Biochemist: The starting design is an antibody Fv: VH: EVQLVESGGGLVQPGGSLRLSCSASGFTVGDDSNHWVRQVPGKGLVWISFTADDGDDPAYADSVRGRFIISRDNAKNTLYLEMNNLRGEDTAVYYCARVYGDKQDWGQGTLVTVSS VL: DIQLTQSPDSLAVSLGERATINCKSSQSLVYFGDEISVLNWYQQRPGQPPRLLIHWVRNRASGVPDRFSGSGFGTDFTLTITSLQAEDVAIYYCQQVLSKTQTFGQGTKLEIK

Its target is a pyridoxamine 5'-phosphate oxidase N-terminal domain-containing protein from Bacteroidota: MDNKFLFDYIHQHRIAVLSTVNKENKPQSALIGIAISNKLEIIFDTVKYTRKYANLNLHAEVSLVIGWNDETTVQYEGKVRELGTSKEDDEYRQIYYEVYPDGRNRAANWPGLVHFVIEPTWIRYSNFNEPVKIDEVNF

Structure prediction before any mutation:
């Protein structure tokens, strides 16, 4: 399994379940819209006034589930950071806007709208059709 | 101090054109989103258009799409609204506004009157 | 377009009393099933440009007194002003920015009785 296969799989799905941990160390999940870079980094937006934002400021480690059709799924673990105003961070925003053009409207008009990038630490692709195939990548 | 100053309003005939300017000081146009909002005297606020700091995909209210063009000149720190084929219903005070994070700045407005 | 309808169109309230303004959206203002809605409140005093009061239903903008509060979810929203002051005489607008084509409510004029 190579990075192109993972990229194509994740890119196709566009939506993930994000799991974060709150101040009481309890998990909380939410849907996010995602884009993915050629380095398998995930970019998403959210708003400062959500539970997920508060959790990410306490615990930068996250877990995602991407895809659930055709007996296949991806599990993705990584570490987040909030994007700033640098040129590199603007390039991450452009990757996100290619998938979600309306994200430009949100960035322009939504108070407290922010972007995060997730650097992967571990990814698993699972295909539960027989014969079962499970492939992992460590970073 | 952040300041937005609109200019270019005035009296114009139906079917005519005007270009409004919004001069900015105390910040650099292009780092945030910039908006035009109008208000018929004695009536409510109506959003018209915005452009974001990347400038690539402005948005317009349906009532002005195809007639109004928002643009900006970062070298002059100025936002523009080119208004074409003006109608009586376009008579209003036009405000420019800057949206950055959870804060906003508004100009004092410029009056456009469309009357024969 | 998403339509916002405010009620009442105007109200008069005695100094120190409580004012309540309602805003109803033609469709849900929720993003991705989040716990928050994309609705803002503005104040426009006589002869002045609009001022952002509250964003995301209940979060006061910087410098806004705590006598202003917001509540609601989805399609139904409320602005509440307690201990009404003379400087609160204004027109109040709700605004949605969920869609690319933003809209304001028609406004609610608040006067001192």
């Amino acid at each position: 399994m190579d990075n192109k296969f993972l990229f194509d799989y994740i890119h196709q799905h566009r939506i993930a379940v994000l799991s974060t941990v709150n101040k009481e160390n309890k998990p909380q999940s939410a849907l996010i819209g995602i884009a993915i870079s050629n380095k398998l980094e995930i970019i998403f937006d959210t708003v400062k006034y959500t539970r997920k934002y508060a959790n990410l400021n306490l615990h930068a480690e996250v877990s995602l589930v991407i895809g659930w059709n055709d007996e296949t799924t991806v599990q993705y673990e990584g570490k987040v950071r909030e994007l700033g105003t640098s040129k590199e961070d603007d390039e991450y925003r452009q990757i996100y806007y290619e998938v979600y053009p309306d994200g430009r409207n949100r960035a322009a008009n939504w108070p407290g709208l922010v972007h995060f990038v997730i650097e992967p630490t571990w990814i698993r692709y699972s295909n539960f059709n027989e014969p079962v195939k499970i492939d992992e990548v460590n970073f | 101090e952040v300041q937005l100053v609109e200019s270019g309003g005035g009296l114009v005939q139906p079917g005519g054109s005007l270009r409004l300017s919004c001069s900015a000081s105390g910040f650099t146009v292009g780092d945030d989103s910039n908006h035009w909002v109008r208000q018929v005297p004695g009536k409510g606020l109506v959003w018209i258009s915005f452009t974001a700091d990347d400038g690539d995909d402005p948005a317009y209210a349906d009532s002005v799409r195809g007639r109004f063009i928002i643009s900006r000149d970062n070298a002059k720190n100025t936002l523009y609204l080119e208004m074409n084929n003006l109608r009586g219903e376009d008579t209003a005070v036009y405000y420019c506004a800057r949206v950055y994070g959870d804060k906003q700045d508004w100009g004092q407005g410029t009056l456009v009157t469309v009357s024969s | 377009d998403i339509q916002l309808t405010q009620s009442p169109d105007s109200l008069a309230v005695s100094l120190g009393e409580r004012a309540t303004i309602n805003c109803k959206s033609s469709q849900s203002l929720v993003y991705f099933g989040d716990e928050i809605s994309v609705l803002n409140w503005y104040q426009q005093r006589p002869g002045q440009p609009p001022r952002l009061l509250i964003h995301w239903v209940r979060n006061r903008a910087s410098g806004v007194p705590d006598r202003f509060s917001g509540s609601g979810f989805g399609t139904d929203f409320t602005l509440t002003i307690t201990s009404l002051q003379a400087e609160d005489v204004a027109i109040y607008y709700c605004q949605q920015v969920l869609s690319k084509t933003q809209t304001f409510g028609q406004g609610t004029k608040l006067e001192i009785k």

How does the antibody sit?

Structural biologist: Every structure and outcome here is computed, not measured. Numbering is sequential along each chain; HC and LC mark heavy and light chain residues, and unprefixed residues are the target's. LC Tyr31, LC Trp56 and the third LC loop surround Trp110. The first LC loop also reaches Leu31 and Lys52, while the HC meets the helix from Arg104 to Asn109. This design is our first reference.

Biochemist: LC Asp34 rests against Thr50 and forms a salt bridge with Lys52. Should LC Asp34Glu go into affinity maturation?

Structural biologist: No; it is predicted to undermine binding. Both contacts persist, so they don't explain the loss. Perhaps the longer side chain fits less comfortably.

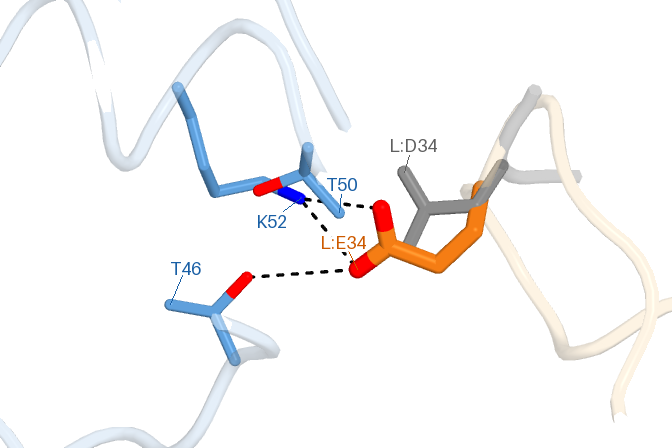
LC Asp34Glu, with the old side chain gray, the new one orange, and target Thr46, Thr50 and Lys52 blue. Throughout, dashed lines are the polar contacts of just the one model drawn; some don't hold up in repeat predictions, and the text doesn't count them.

Biochemist: HC Asp102 grazes Tyr49 and Pro111, and LC Leu98 lies against Trp110. Briefly: HC Asp102Tyr/LC Leu98Ile and binding?

Structural biologist: Little predicted effect, so the reference stays. The tyrosine covers Tyr49, Pro111 and Gly112, and the isoleucine still meets Trp110. Added contact need not bring a gain.

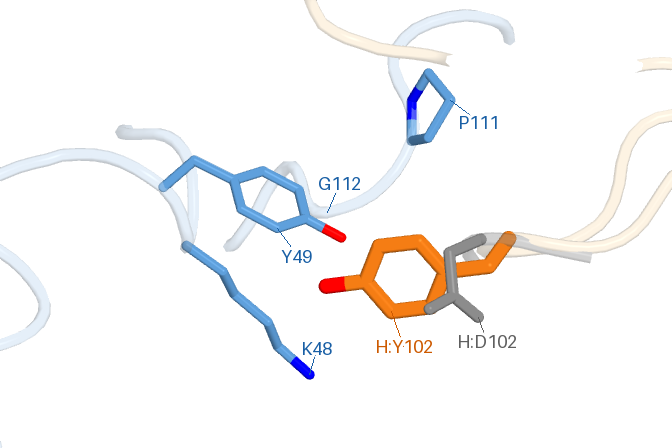
HC Asp102Tyr beside target Lys48, Tyr49, Pro111 and Gly112.

Biochemist: LC Phe32 leans on Leu31. How does predicted affinity change with LC Phe32Gly?

Structural biologist: It falls. Glycine makes no lasting contact, and LC Ile36 loses Tyr49. Its flexible backbone may loosen the loop.

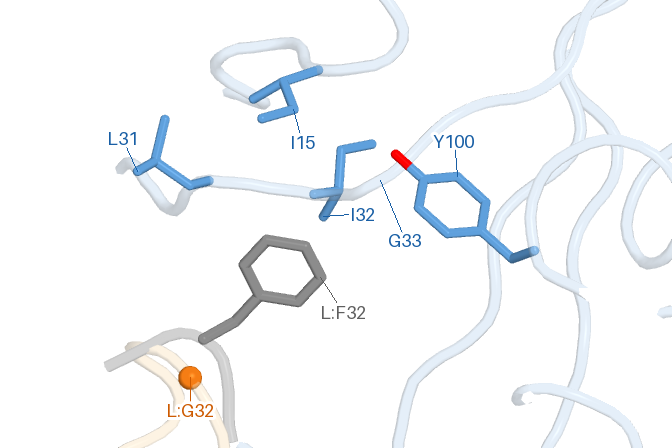
LC Phe32Gly near target Ile15, Leu31 and Ile32.

Biochemist: Should LC Asp34Gly/Leu98Thr go forward? The original residues touch Thr50 and Lys52, and Trp110, respectively.

Structural biologist: No; modelled binding weakens. Neither replacement holds a contact, although LC Glu35 takes up a salt bridge with Lys52. Either substitution could be responsible.

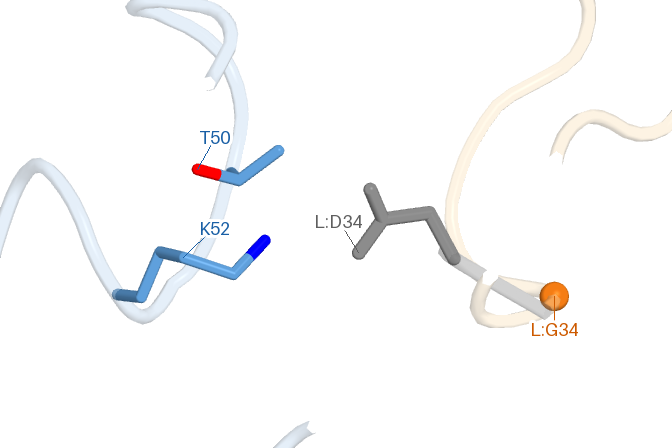
LC Asp34Gly with target Thr50 and Lys52.

Biochemist: LC Tyr31 hydrogen-bonds to Asp45 and Arg106 and sits against Arg106 and Trp110. Briefly: LC Tyr31Gln and binding?

Structural biologist: It impairs predicted binding. Glutamine keeps only Trp110, and LC Ile36 loses Tyr49. The rigid ring probably fills the space while positioning its hydroxyl, which glutamine cannot mimic.

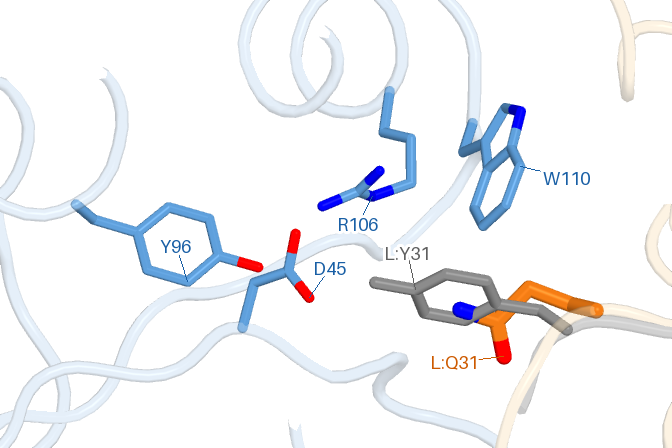
LC Tyr31Gln among target Asp45, Tyr96, Arg106 and Trp110.

Biochemist: LC Lys100 touches Asn105. Describe the effect of LC Lys100His.

Structural biologist: Predicted affinity holds steady, and lysine stays. Histidine keeps Asn105 and adds the target's Asp102, suggesting that lysine's charge is dispensable.

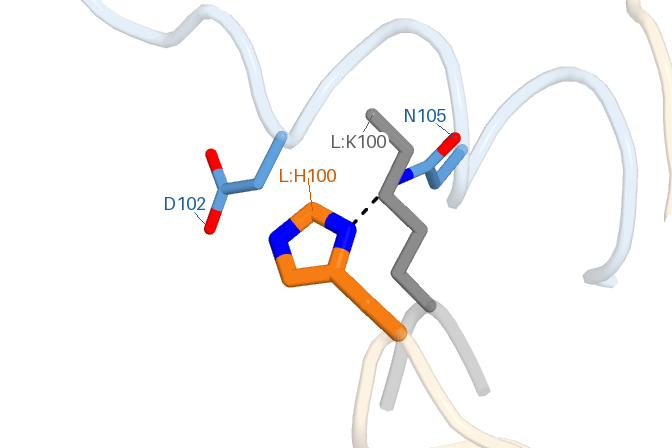
LC Lys100His beside target Asp102 and Asn105.

Biochemist: Back to LC Phe32 on Leu31, and LC Asp34 on Thr50 and Lys52. Should LC Phe32Trp/Asp34Ser advance?

Structural biologist: No; it is expected to weaken binding. Tryptophan shifts to Ile15 and Gly33, serine finds no steady partner, LC Tyr31 loses its hydrogen bond to Arg106, and LC Ile36 leaves Tyr49. Added bulk, lost charge or both may be at fault.

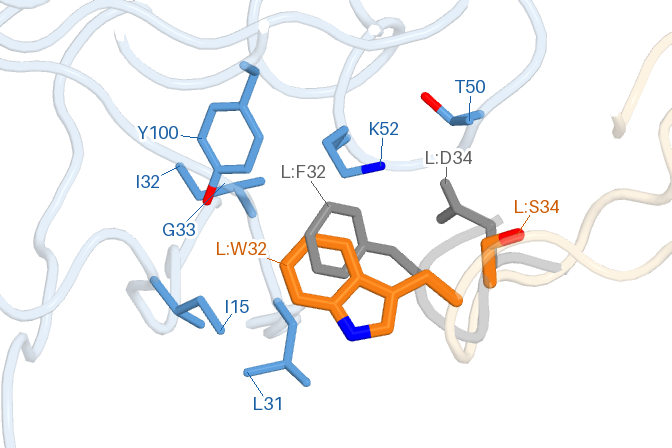
LC Phe32Trp/Asp34Ser with target Ile15, Leu31, Gly33, Thr50 and Lys52.

Biochemist: HC Asp57 has no stable target contact, while LC Leu98 meets Trp110. Briefly: HC Asp57Tyr/LC Leu98Phe and binding?

Structural biologist: It improves predicted binding, and this mutant becomes the reference. Tyrosine lies along Arg104 and Asn105, hydrogen-bonding to the latter's backbone. Phenylalanine keeps Trp110, and its backbone and that of LC Val97 bond to Asn105. The Arg104 salt bridge passes from HC Asp54 to HC Asp53. The rings may seat the helix better, though their contributions cannot be separated.

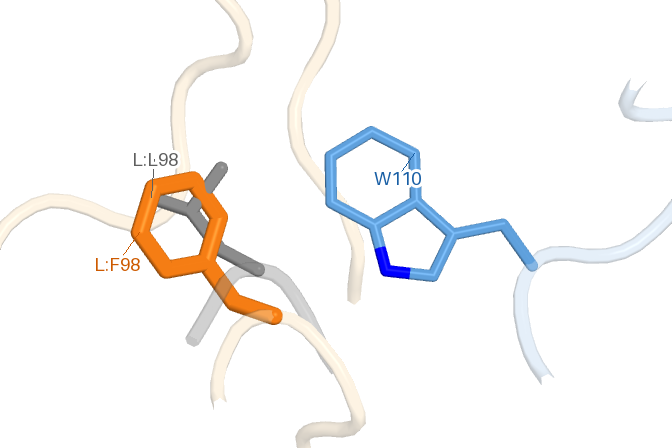
LC Leu98Phe beside target Trp110.

Biochemist: HC Ser33 hydrogen-bonds to Asn109 and the Ala108 backbone; LC Phe98 engages Asn105 and Trp110. Describe the effect of HC Ser33Ala/LC Phe98Leu.

Structural biologist: Predicted affinity falls sharply. Alanine still touches Ala108 and leucine Trp110, but both positions lose their hydrogen bonds, and HC Tyr57 and LC Val97 lose theirs to Asn105. The polar network along the helix seems to unravel, through either substitution or both.

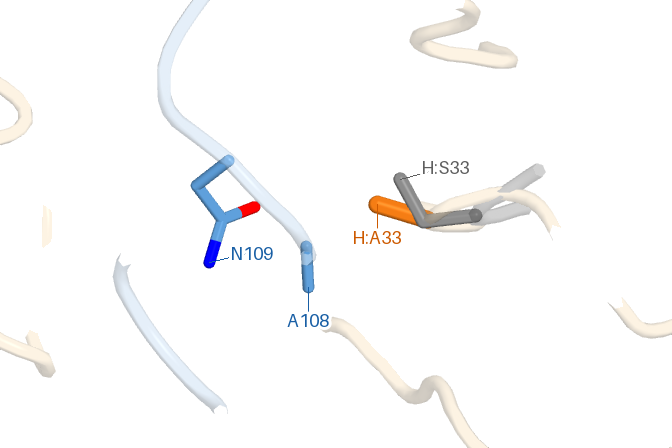
HC Ser33Ala with target Ala108 and Asn109.

Biochemist: LC Phe32 still rests on Leu31. Should LC Phe32Val go into maturation?

Structural biologist: Optional; predicted binding is about the same, and the reference stands. Valine has no lasting target contact either, so glycine's earlier cost may reflect loop flexibility more than losing Leu31.

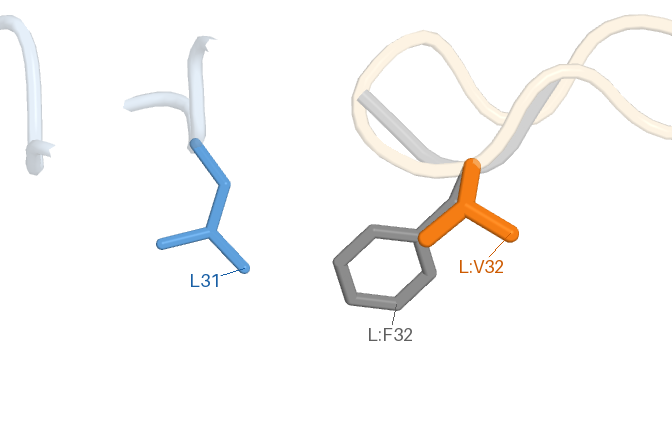
LC Phe32Val near target Leu31.

Biochemist: LC Gly33 has no steady partner. LC Val97 touches Asn109 and Trp110, its backbone bonding to Asn105 and Trp110. Briefly: LC Gly33Thr/Val97Ile and binding?

Structural biologist: Computed binding improves, making this the reference. Threonine meets Leu31 and Ile32 and bonds to Lys52 through its backbone, while LC Asp34 gains a bond to the Val47 backbone. Isoleucine keeps the Trp110 contacts. A better-seated first loop or a snugger fit at Trp110 could explain it.

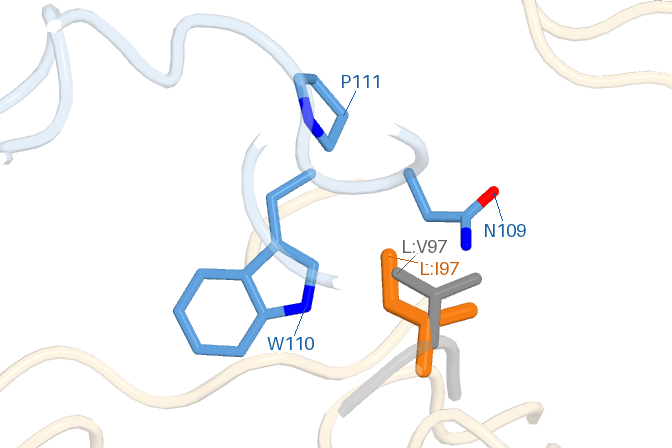
LC Val97Ile with target Asn109, Trp110 and Pro111.

Biochemist: HC Tyr57 lies on Arg104 and Asn105, and LC Phe32 now on Ile15 and Leu31. What does HC Tyr57Asn/LC Phe32Gly do to predicted affinity?

Structural biologist: It drops. Both positions disengage, the HC Asp53 salt bridge to Arg104 goes, and HC Ser33 loses its bond to Ala108. Glycine was unfavorable alone, so the asparagine's share is unclear.

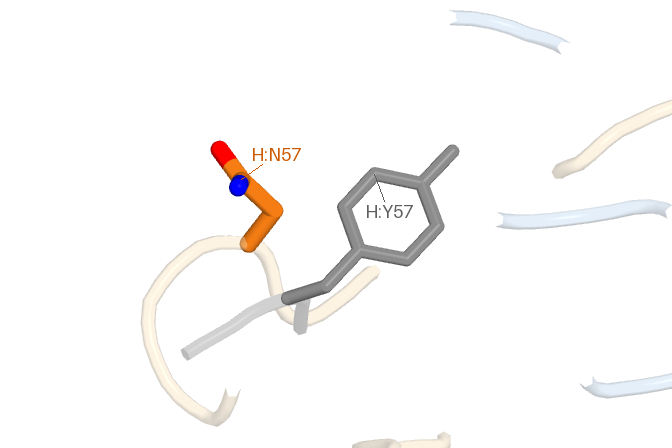
HC Tyr57Asn, with the old binder overlaid on the new pose and no target residue close enough to draw.

Biochemist: Should HC Tyr57Asn/LC Asn59Glu advance? It replaces that same tyrosine and an asparagine that only brushes Tyr49.

Structural biologist: No; binding is predicted to suffer. Glutamate settles against Tyr49, but HC Asn57 hardly reaches Arg104. The Arg104 salt bridge disappears again, as does the LC Phe98 bond to Asn105. The tyrosine may support this network, although neither mutant isolates it.

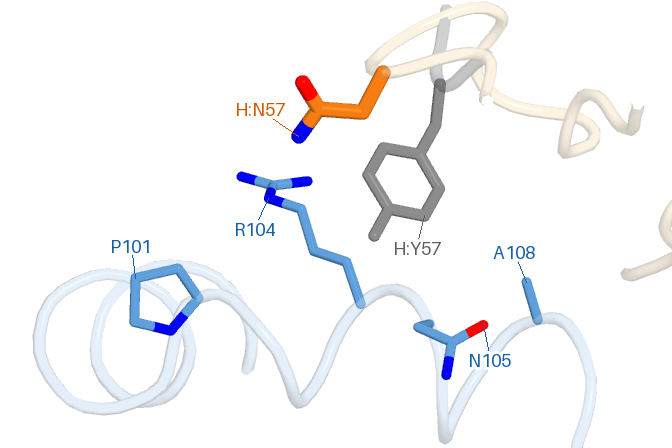
HC Tyr57Asn near target Pro101, Arg104, Asn105 and Ala108.

Biochemist: LC Phe98 sits on Trp110, its backbone bonded to Asn105. Briefly: LC Phe98Tyr and binding?

Structural biologist: No appreciable effect is predicted, so phenylalanine stays. Both contacts persist, and HC Asp102 gains a bond to Tyr49. Either ring appears to serve.

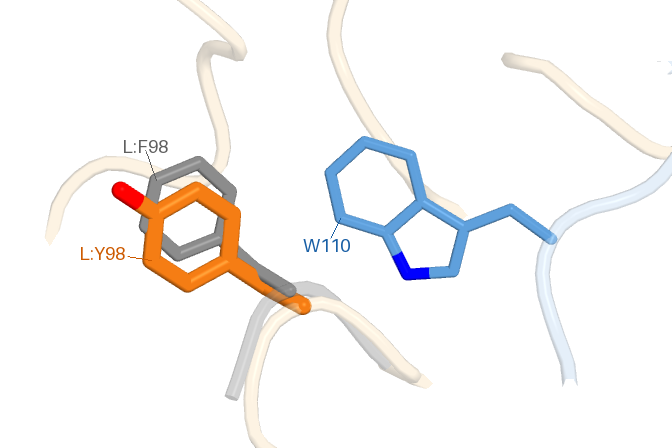
LC Phe98Tyr beside target Trp110.

Biochemist: LC Thr33 contacts Leu31, Ile32 and Lys52, and LC Ile36 contacts Val47. Describe the effect of LC Thr33Gly/Ile36Leu.

Structural biologist: Predicted affinity holds steady, leaving the reference unchanged. Leucine keeps Val47, glycine only skims the target, and LC Asp34 loses its bond to Val47. This hints that LC Ile97 drove the earlier gain, unless the leucine is compensating.

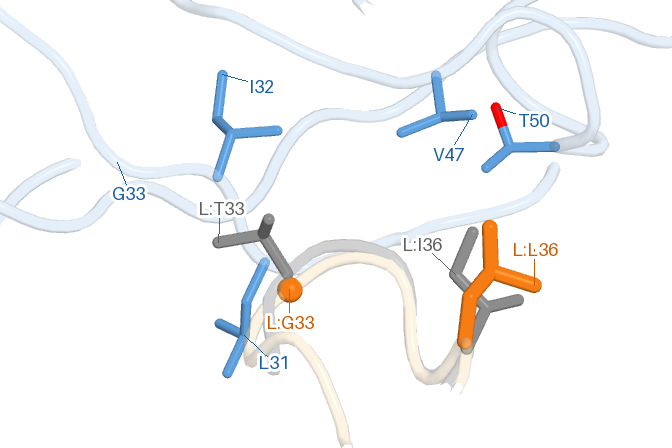
LC Thr33Gly/Ile36Leu with target Leu31, Ile32, Val47 and Thr50.

Biochemist: With LC Ile36 touching only Val47, should LC Ile36Met go forward?

Structural biologist: Yes; it is predicted to boost binding and becomes the reference. Methionine spans Val47 and Tyr49, probably because its long, unbranched side chain reaches farther across this patch.

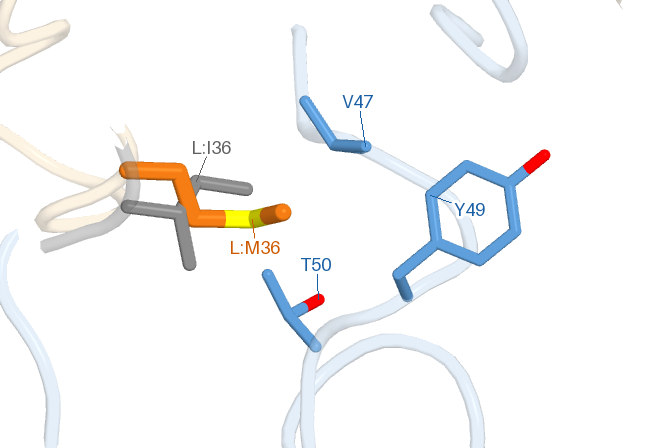
LC Ile36Met with target Val47, Tyr49 and Thr50.

Biochemist: HC Ala52 grazes Ala108. LC Asp34 now bonds to Thr46 and the Val47 backbone, touches Thr50 and pairs with Lys52. Briefly: HC Ala52Leu/LC Asp34Trp and binding?

Structural biologist: It impairs modelled binding. Leucine meets Ala108, and tryptophan spreads over Asp45, Thr46, Val47, Trp110 and Leu113. But the aspartate's polar contacts vanish, along with the Arg104 salt bridge and the bonds from HC Tyr57 to Asn105 and LC Tyr31 to Asp45. The pair's extra packing apparently cannot repay those losses.

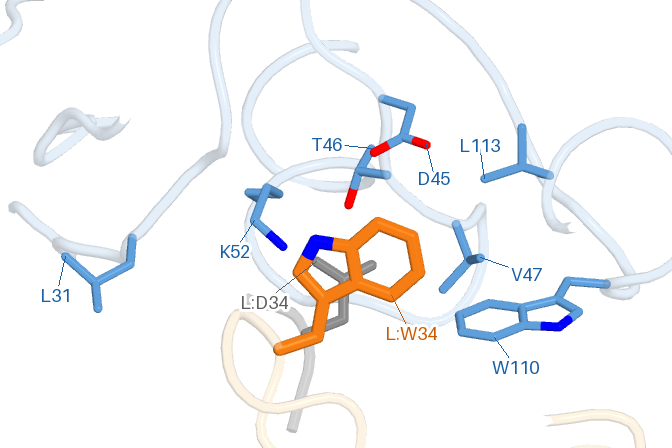
LC Asp34Trp among target Asp45, Thr46, Val47, Lys52, Trp110 and Leu113.

Biochemist: Which design comes out best?

Structural biologist: The one carrying HC Asp57Tyr and LC Gly33Thr/Ile36Met/Val97Ile/Leu98Phe. It has a confidently modelled interface and is predicted to bind far better than the start: VH: EVQLVESGGGLVQPGGSLRLSCSASGFTVGDDSNHWVRQVPGKGLVWISFTADDGDYPAYADSVRGRFIISRDNAKNTLYLEMNNLRGEDTAVYYCARVYGDKQDWGQGTLVTVSS VL: DIQLTQSPDSLAVSLGERATINCKSSQSLVYFTDEMSVLNWYQQRPGQPPRLLIHWVRNRASGVPDRFSGSGFGTDFTLTITSLQAEDVAIYYCQQIFSKTQTFGQGTKLEIK

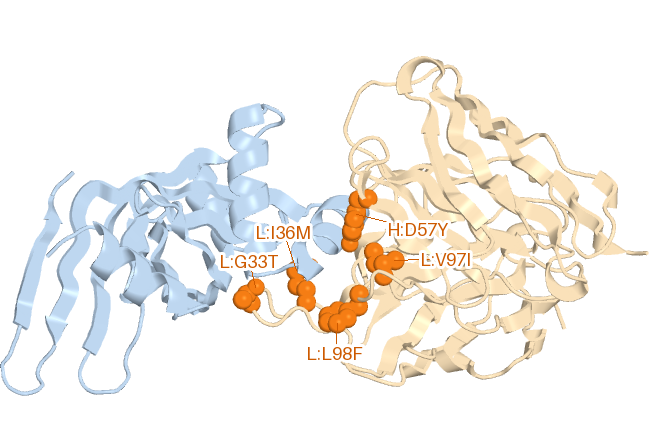
The final complex, with the target pale blue, the antibody pale orange and the substituted side chains as orange spheres.

Biochemist: So what does this target want?

Structural biologist: The predictions favor enclosing Trp110 with aromatic and aliphatic side chains: LC Tyr31, which also bonds to Asp45 and Arg106, the unvaried LC Trp56, LC Ile97, and phenylalanine or tyrosine at LC 98. They favor a short acid at LC 34 facing Lys52, and methionine at LC 36 across Val47 and Tyr49. Along the helix, judging from paired substitutions, they favor a small hydroxyl side chain at HC 33 and tyrosine at HC 57, with HC Asp53 pairing with Arg104. They disfavor glycine at LC 32, glutamine at LC 31, lengthening or removing the LC 34 acid, and bulk that comes at the cost of hydrogen bonds and salt bridges.